Scientist: The target is an orphan protein, possibly just one domain of it, and the binder is an 81-residue minibinder.

Target: MTLSDYLEKLANEPKSIEFTDTMAIIDTHYRFTPCAFNNHGLLSAASENNGSCKIFAFAKLNQLSKQNTLDCFGQFYHQDVLNNPKGSDHMNIRTFMLAPEVTPFLGVTFTGEPLKAI

Starting binder: SRLERELAELERLHERYFARLGELRRAAAAEAGRSLDAEVSDADDASNPYSPEIARYYEIVWELYEREIAVRELIERERAQ

A model of the two together, with the target as the first chain:
């Protein structure tokens, strides 16, 4: 699947996105370097929470909306988070979901460059 | 309109409590000796420090978020009819 095909599916059928689809598209089109990152005060060390690291970096590079960034998490967002909104699992997803609608990425920073286009 | 003013107030409160939640999390991480350059573990998201105060602020932010959704739906209904 090309990056354009993935982005079209994300925009038109967001609930059909699986987490493994997102991981496959990122790993095919980018070189990943583990990186510490901050998600609105929720800190992750390098190689900690790599799925969130990849998705937040991918979303910034491709200028994704807040909602489409959440959709990239697939079943972890659409089922685990949305079906149990007061749960304590997937805190990177839950924290980003509650970020400001206008500038959700202002609080998302990295100590390095986790994704480089191939 | 009255609903638009209510939404703006909810959004202000949401931003304030969300910023405070972030501060509480950073402080808890600093007390636990975590930094952005710390050695990586294989721990999942559940390994992040929690406290009753962090949990309480998370619940407050979540409740404001829900109320914002409800108010936005009412605004949309008024604009549709």
């Amino acid at each position: 699947m090309t990056l354009s095909d993935y982005l079209e599916k994300l925009a038109n059928e967001p609930k059909s996105i699986e987490f493994t689809d997102t991981m496959a598209i990122i790993d095919t089109h980018y070189r990943f370097t583990p990186c510490a990152f901050n998600n609105h005060g929720l800190l992750s060390a390098a190689s900690e929470n790599n799925g969130s690291c990849k998705i937040f970096a991918f979303a910034k590079l491709n200028q994704l909306s807040k909602q489409n960034t959440l959709d990239c998490f697939g079943q972890f967002y659409h089922q685990d988070v949305l079906n149990n909104p007061k749960g304590s699992d997937h805190m990177n997803i839950r924290t980003f979901m509650l970020a400001p609608e206008v500038t959700p990425f202002l609080g998302v920073t990295f100590t390095g460059e986790p994704l480089k286009a191939i | 309109s009255r609903l638009e003013r209510e939404l703006a107030e909810l959004e202000r409160l949401h931003e304030r409590y969300f910023a405070r939640l972030g501060e509480l999390r950073r402080a808890a991480a600093a007390e636990a000796g975590r930094s952005l350059d710390a050695e990586v573990s294989d721990a999942d998201d559940a390994s992040n420090p929690y406290s009753p105060e962090i949990a309480r602020y998370y619940e407050i932010v979540w409740e404001l978020y829900e109320r914002e959704i409800a108010v936005r739906e009412l605004i949309e209904r008024e604009r549709a009819q």

Where is the site?

Colleague: The binder's two helices and connecting loop meet the target helix bearing M91, T95 and L98, plus neighboring loops. Every structure here, and every gain, loss or tie, is computed rather than measured.

Scientist: Binder R25, in helix 1, hydrogen-bonds to target T95, and loop residue V40 rests against target S47. Would R25K/V40T hurt the binder's grip?

Colleague: Yes, predicted binding weakens. K25 keeps that bond and meets target G41, while T40 grazes target A45 and E48. The binder shifts, separating its F18 from target T95 and its Y58 from target R94, which may explain the decline.

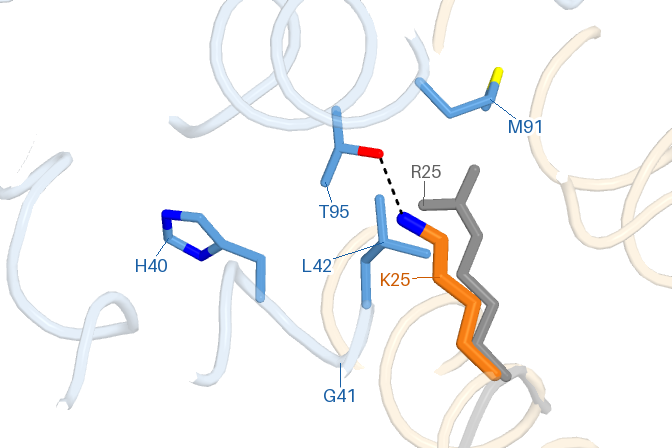
R25K near target G41 and T95, with the old side chain gray, the new orange and target residues blue. In every panel, a dashed line is a polar contact in that particular model; the description keeps to bonds found in a majority of the models.

Scientist: Binder Y58, in helix 2, touches target M91, R94 and L98 and hydrogen-bonds to the target's P85 backbone. Briefly, Y58W and binding?

Colleague: Little predicted effect, so tyrosine stays. Tryptophan loses the bond but adds target T95, perhaps an even trade.

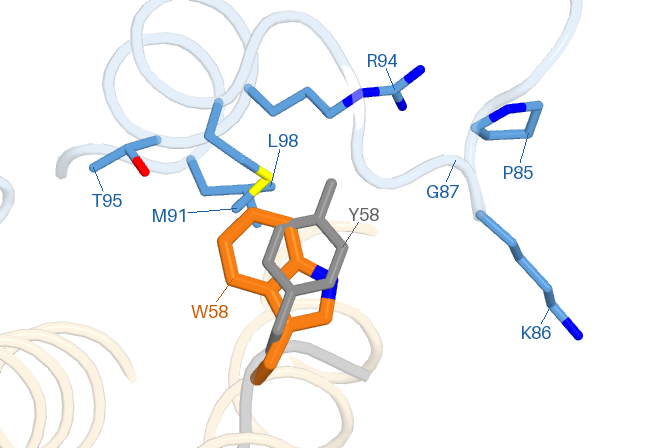
Y58W among target P85, M91, R94, T95 and L98.

Scientist: Binder F18, in helix 1, nestles among target H40, T95, L98, A99 and P100, while loop residue L36 touches target L43. Does F18L/L36F strengthen binding?

Colleague: No, predicted binding falls sharply, and the binder cannot be placed reliably. Losing the ring at 18 may matter, but this pair cannot assign blame.

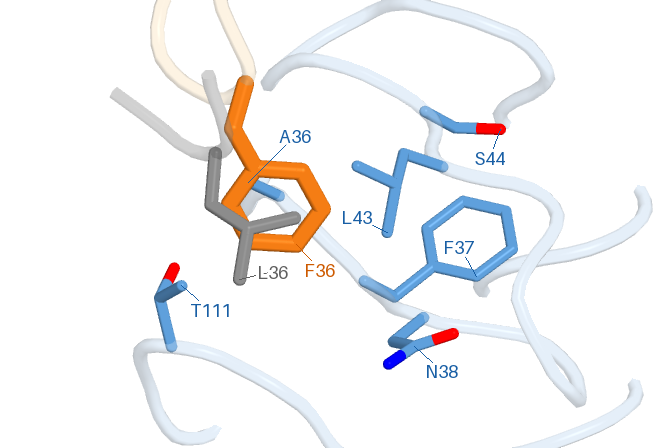
L36F near target N38, L43 and S44.

Scientist: What would you anticipate from F18W alone, in that same pocket?

Colleague: A predicted decline. Tryptophan keeps those neighbors and hydrogen-bonds to target H40, but binder R26 loses its packing against target G41. The larger ring may fit less comfortably.

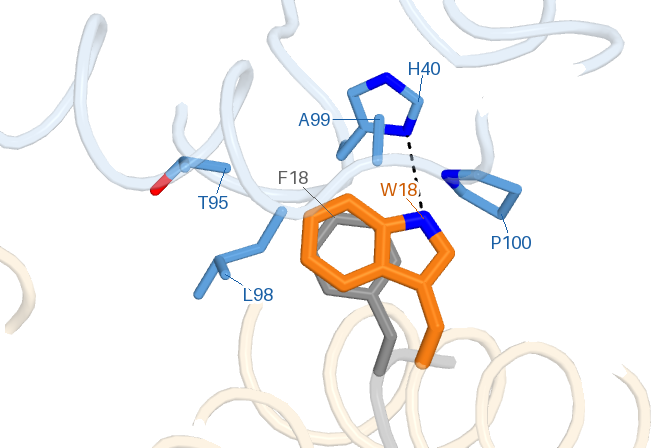
F18W among target H40, T95, L98 and P100.

Scientist: Binder loop residue D44 grazes target N49. If D44L were the only difference, would binding remain the same?

Colleague: No, it is predicted to increase, and this variant becomes the working design. Leucine finds no lasting partner, and binder R26 loosens from target G41, so the contacts don't explain the gain.

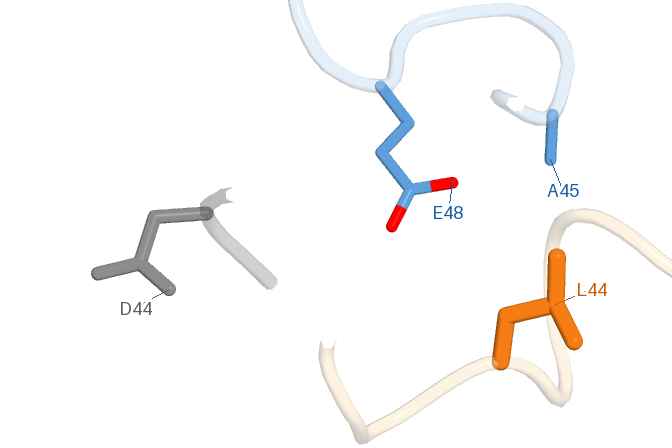
D44L near target A45 and E48, with the old binder overlaid on the new pose.

Scientist: Binder loop residue D42 has no stable contact, and V61, in helix 2, touches target L98. Would D42G/V61A hurt the grip?

Colleague: No, predicted binding holds steady, and neither is kept. The G42 backbone hydrogen-bonds to target E48, and binder H14 and L36 gain packing against target L98 and N38, respectively. That may offset alanine's poorer reach to target L98.

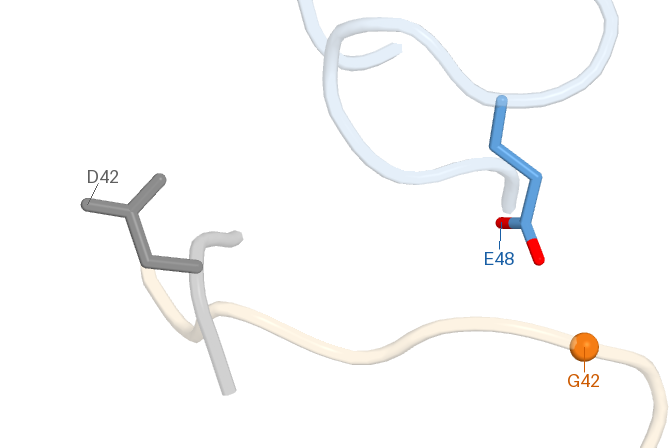
D42G near target E48, with the old binder overlaid on the new pose.

Scientist: In helix 2, binder W62 and Y65 both touch target M97 and L98, and W62 also meets target P85. What does W62T/Y65M do to binding?

Colleague: It greatly impairs predicted binding. M65 keeps its partners, but T62 only brushes target L98. The binder shifts and, despite new contacts elsewhere, its R25 loses the bond to target T95. Threonine may be too small and polar here, though its effect isn't isolated.

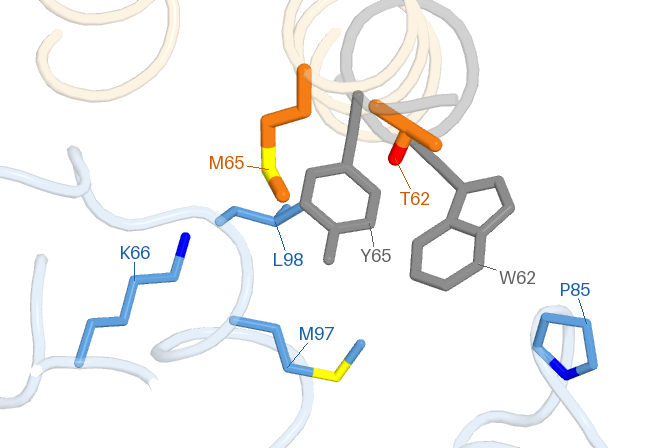
W62T/Y65M beside target P85, M97 and L98.

Scientist: Binder R25 now touches target G41 as well as bonding to target T95, and its helix neighbor R26 skims that glycine. Does R25F/R26E bring stronger binding than the working design?

Colleague: Yes, stronger binding is predicted, and both are carried forward. In a shifted pose, F25 lies against target G41, L42, M91 and T95, E26 meets target G41, and binder S35 hydrogen-bonds to target E48. The ring plausibly suits this largely nonpolar patch, though either substitution could contribute.

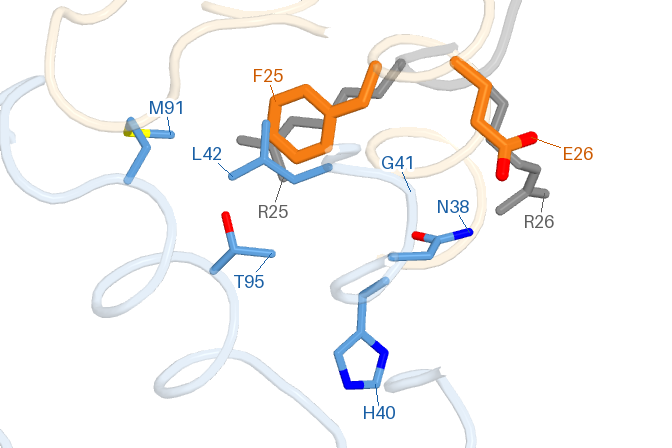
R25F/R26E beside target G41, L42, M91 and T95.

Scientist: Binder F25 covers that patch, while E59, in helix 2, grazes target K86. What would you expect from F25I/E59N?

Colleague: A large predicted decline. I25 retains target G41 and L42 but loses M91 and T95, and N59 has no lasting contact. Isoleucine probably cannot span the patch, although the second substitution clouds that reading.

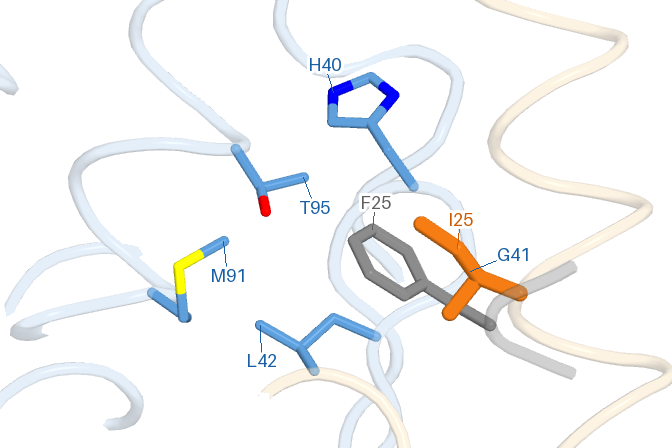
F25I near target G41, L42, M91 and T95.

Scientist: Binder Y58 still bonds to the target's P85 backbone and touches target R94 and L98. With only Y58D changed, would binding stay the same?

Colleague: No, it is predicted to drop steeply. The binder adopts a different pose, with D58 just brushing target A36, A45 and A46. A short, charged side chain presumably cannot replace the packing of tyrosine or tryptophan.

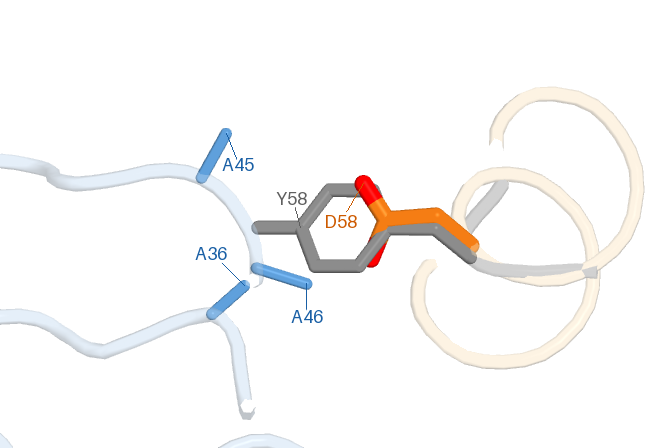
Y58D near target A36, A45 and A46, with the old binder overlaid on the new pose.

Scientist: Binder F18 still sits between target H40 and the stretch from T95 to P100. Would F18V hurt the grip?

Colleague: Yes, predicted binding is far weaker, and no dependable pose emerges. Valine is probably too short to fill the pocket.

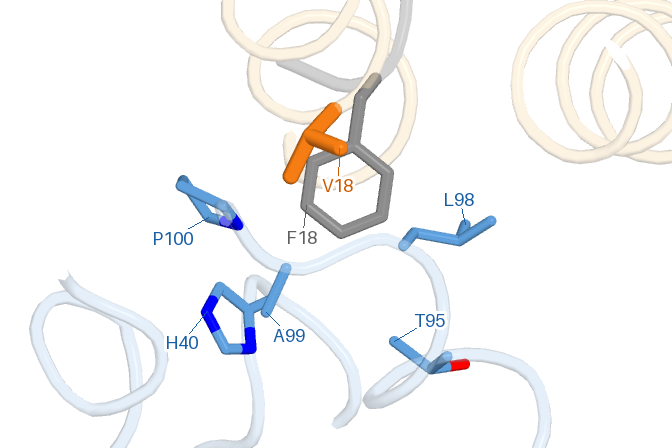
F18V among target H40, T95, L98 and P100.

Scientist: And F18H, replacing the ring in that pocket with another?

Colleague: It severely impairs predicted binding. Histidine touches target H40, L98 and A99 and hydrogen-bonds to the target backbone at T95, L98 and A99. However, packing against target T95 and P100 disappears, as does binder S35's bond to target E48. Polar bonds seem a poor substitute for phenylalanine's nonpolar fit.

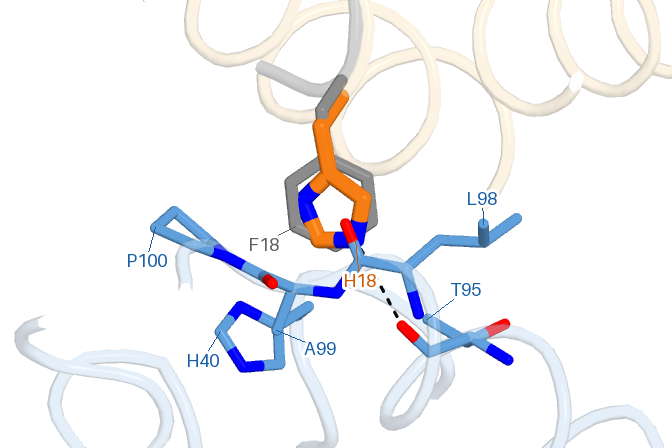
F18H among target H40, T95, L98 and A99.

Scientist: Binder F18 occupies that pocket, and W62 lies against target P85, M97 and L98. Does F18V/W62I bind more strongly than the working design?

Colleague: No, modelled binding is much weaker, with no trustworthy placement. F18V alone did likewise, so this says little about isoleucine at 62.

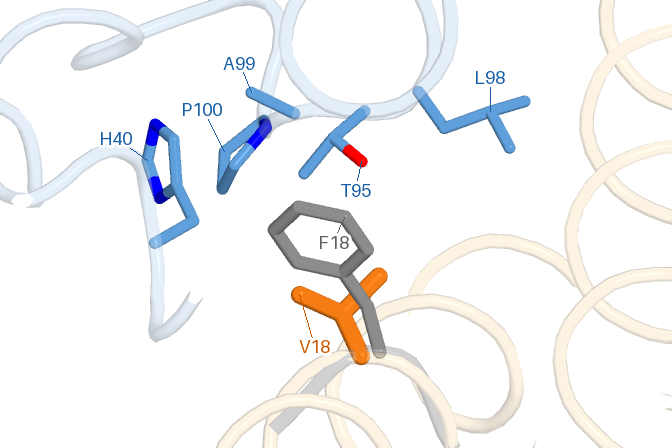
F18V near target H40, L98 and P100, with the variant overlaid on the earlier design's pose.

Scientist: Binder loop residue S35 touches target S44 and hydrogen-bonds to target E48. What would you anticipate from S35E?

Colleague: Essentially no predicted change, so serine stays. Glutamate loses both contacts, but the pose shifts and binder L44 meets target F19, F73 and F76, possibly compensating.

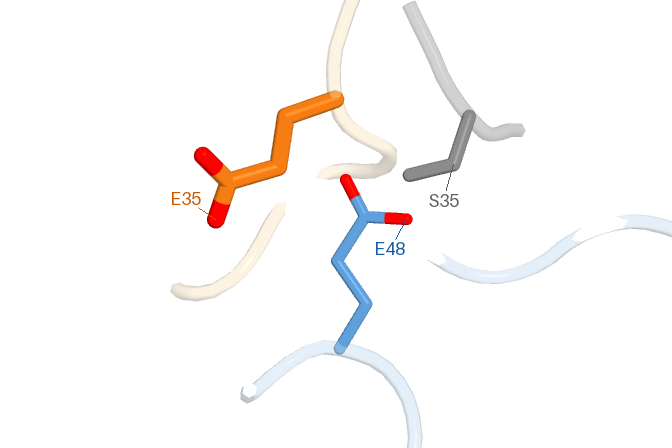
S35E near target E48, with the old binder overlaid on the new pose.

Scientist: Binder S35 therefore retains target S44 and E48, and binder W62 retains target P85, M97 and L98. Would S35T/W62L leave binding the same?

Colleague: No, predicted binding increases, and both join the working design. T35 keeps serine's contacts and adds target L43 and A45, while L62 rests against target P85 and K86. Threonine's extra methyl may improve packing, but neither substitution can be credited alone.

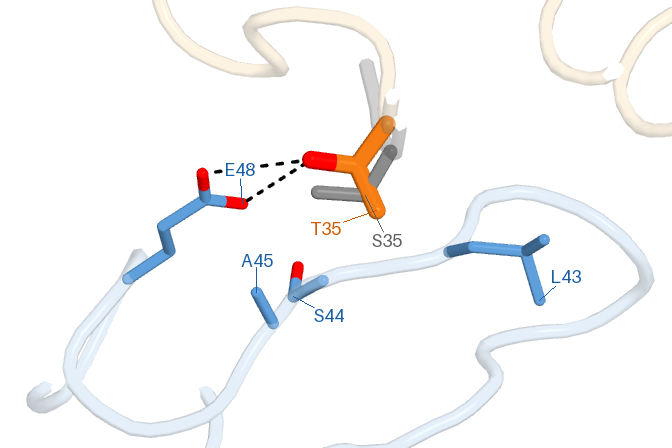
S35T beside target L43, S44, A45 and E48.

Scientist: Binder loop residue A38 touches target L42 and shares a backbone-to-backbone hydrogen bond with target M91, while binder F18 fills its usual pocket. Would F18M/A38M hurt the grip?

Colleague: Yes, predicted binding weakens greatly, leaving the pose uncertain. Flexible methionine may replace the ring poorly, crowd the loop at 38, or both.

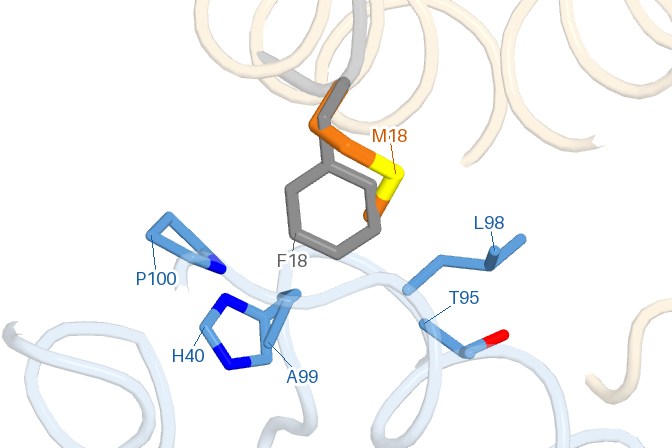
F18M near target H40, L98 and P100, with the variant overlaid on the earlier design's pose.

Scientist: Binder loop residue V40 now has no persistent target contact. Briefly, V40G and binding?

Colleague: It improves predicted binding and is kept. Glycine only brushes target S88, D89 and H90, while binder F25 regains packing against target T95. Extra backbone freedom may let the loop settle.

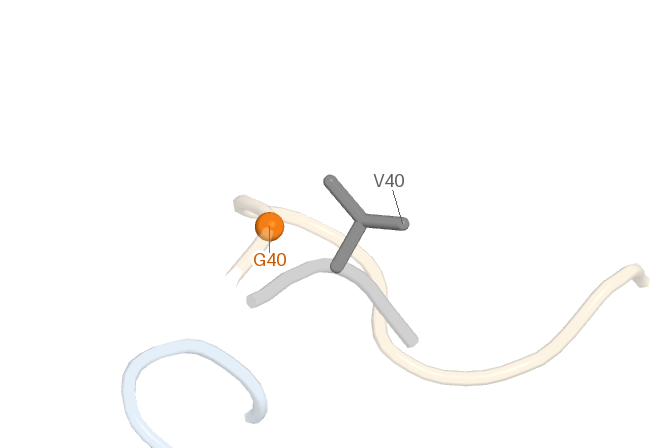
V40G, with no target residue close enough to be drawn.

Scientist: Which design comes out best overall?

Colleague: The one carrying R25F/R26E/S35T/V40G/D44L/W62L. It is predicted to bind far better than the starting design, with a confidently modelled interface.

Final binder: SRLERELAELERLHERYFARLGELFEAAAAEAGRTLDAEGSDALDASNPYSPEIARYYEIVLELYEREIAVRELIERERAQ

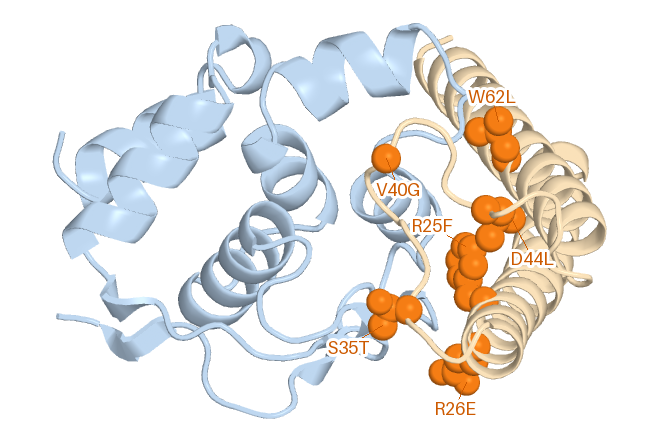
The final complex, with the target pale blue, the binder pale orange and side chains that differ from the start as orange spheres.

Scientist: So what does this target want from a binder?

Colleague: The predictions favor nonpolar packing around target M91, T95 and L98. In binder helix 1, that means phenylalanine at 18 for the pocket by target H40 and P100, and phenylalanine at 25, introduced alongside E26, spanning target G41, L42, M91 and T95. In helix 2, they favor a large aromatic at 58 and a sizeable nonpolar residue such as leucine at 62, with binder V61 and Y65 flanking target L98.

In the loop, they favor threonine at 35 bonding to target E48, glycine at 40 and, for unclear reasons, leucine at 44. The modelled interface also has hydrogen bonds from binder H14 to the target's L98 backbone, binder A38 to target M91, and binder E39 to target S52 and N92, though no variant isolates their value.

The predictions argue against replacing binder F18 or putting aspartate at 58 and, less certainly because they come in pairs, against isoleucine at 25 or threonine at 62.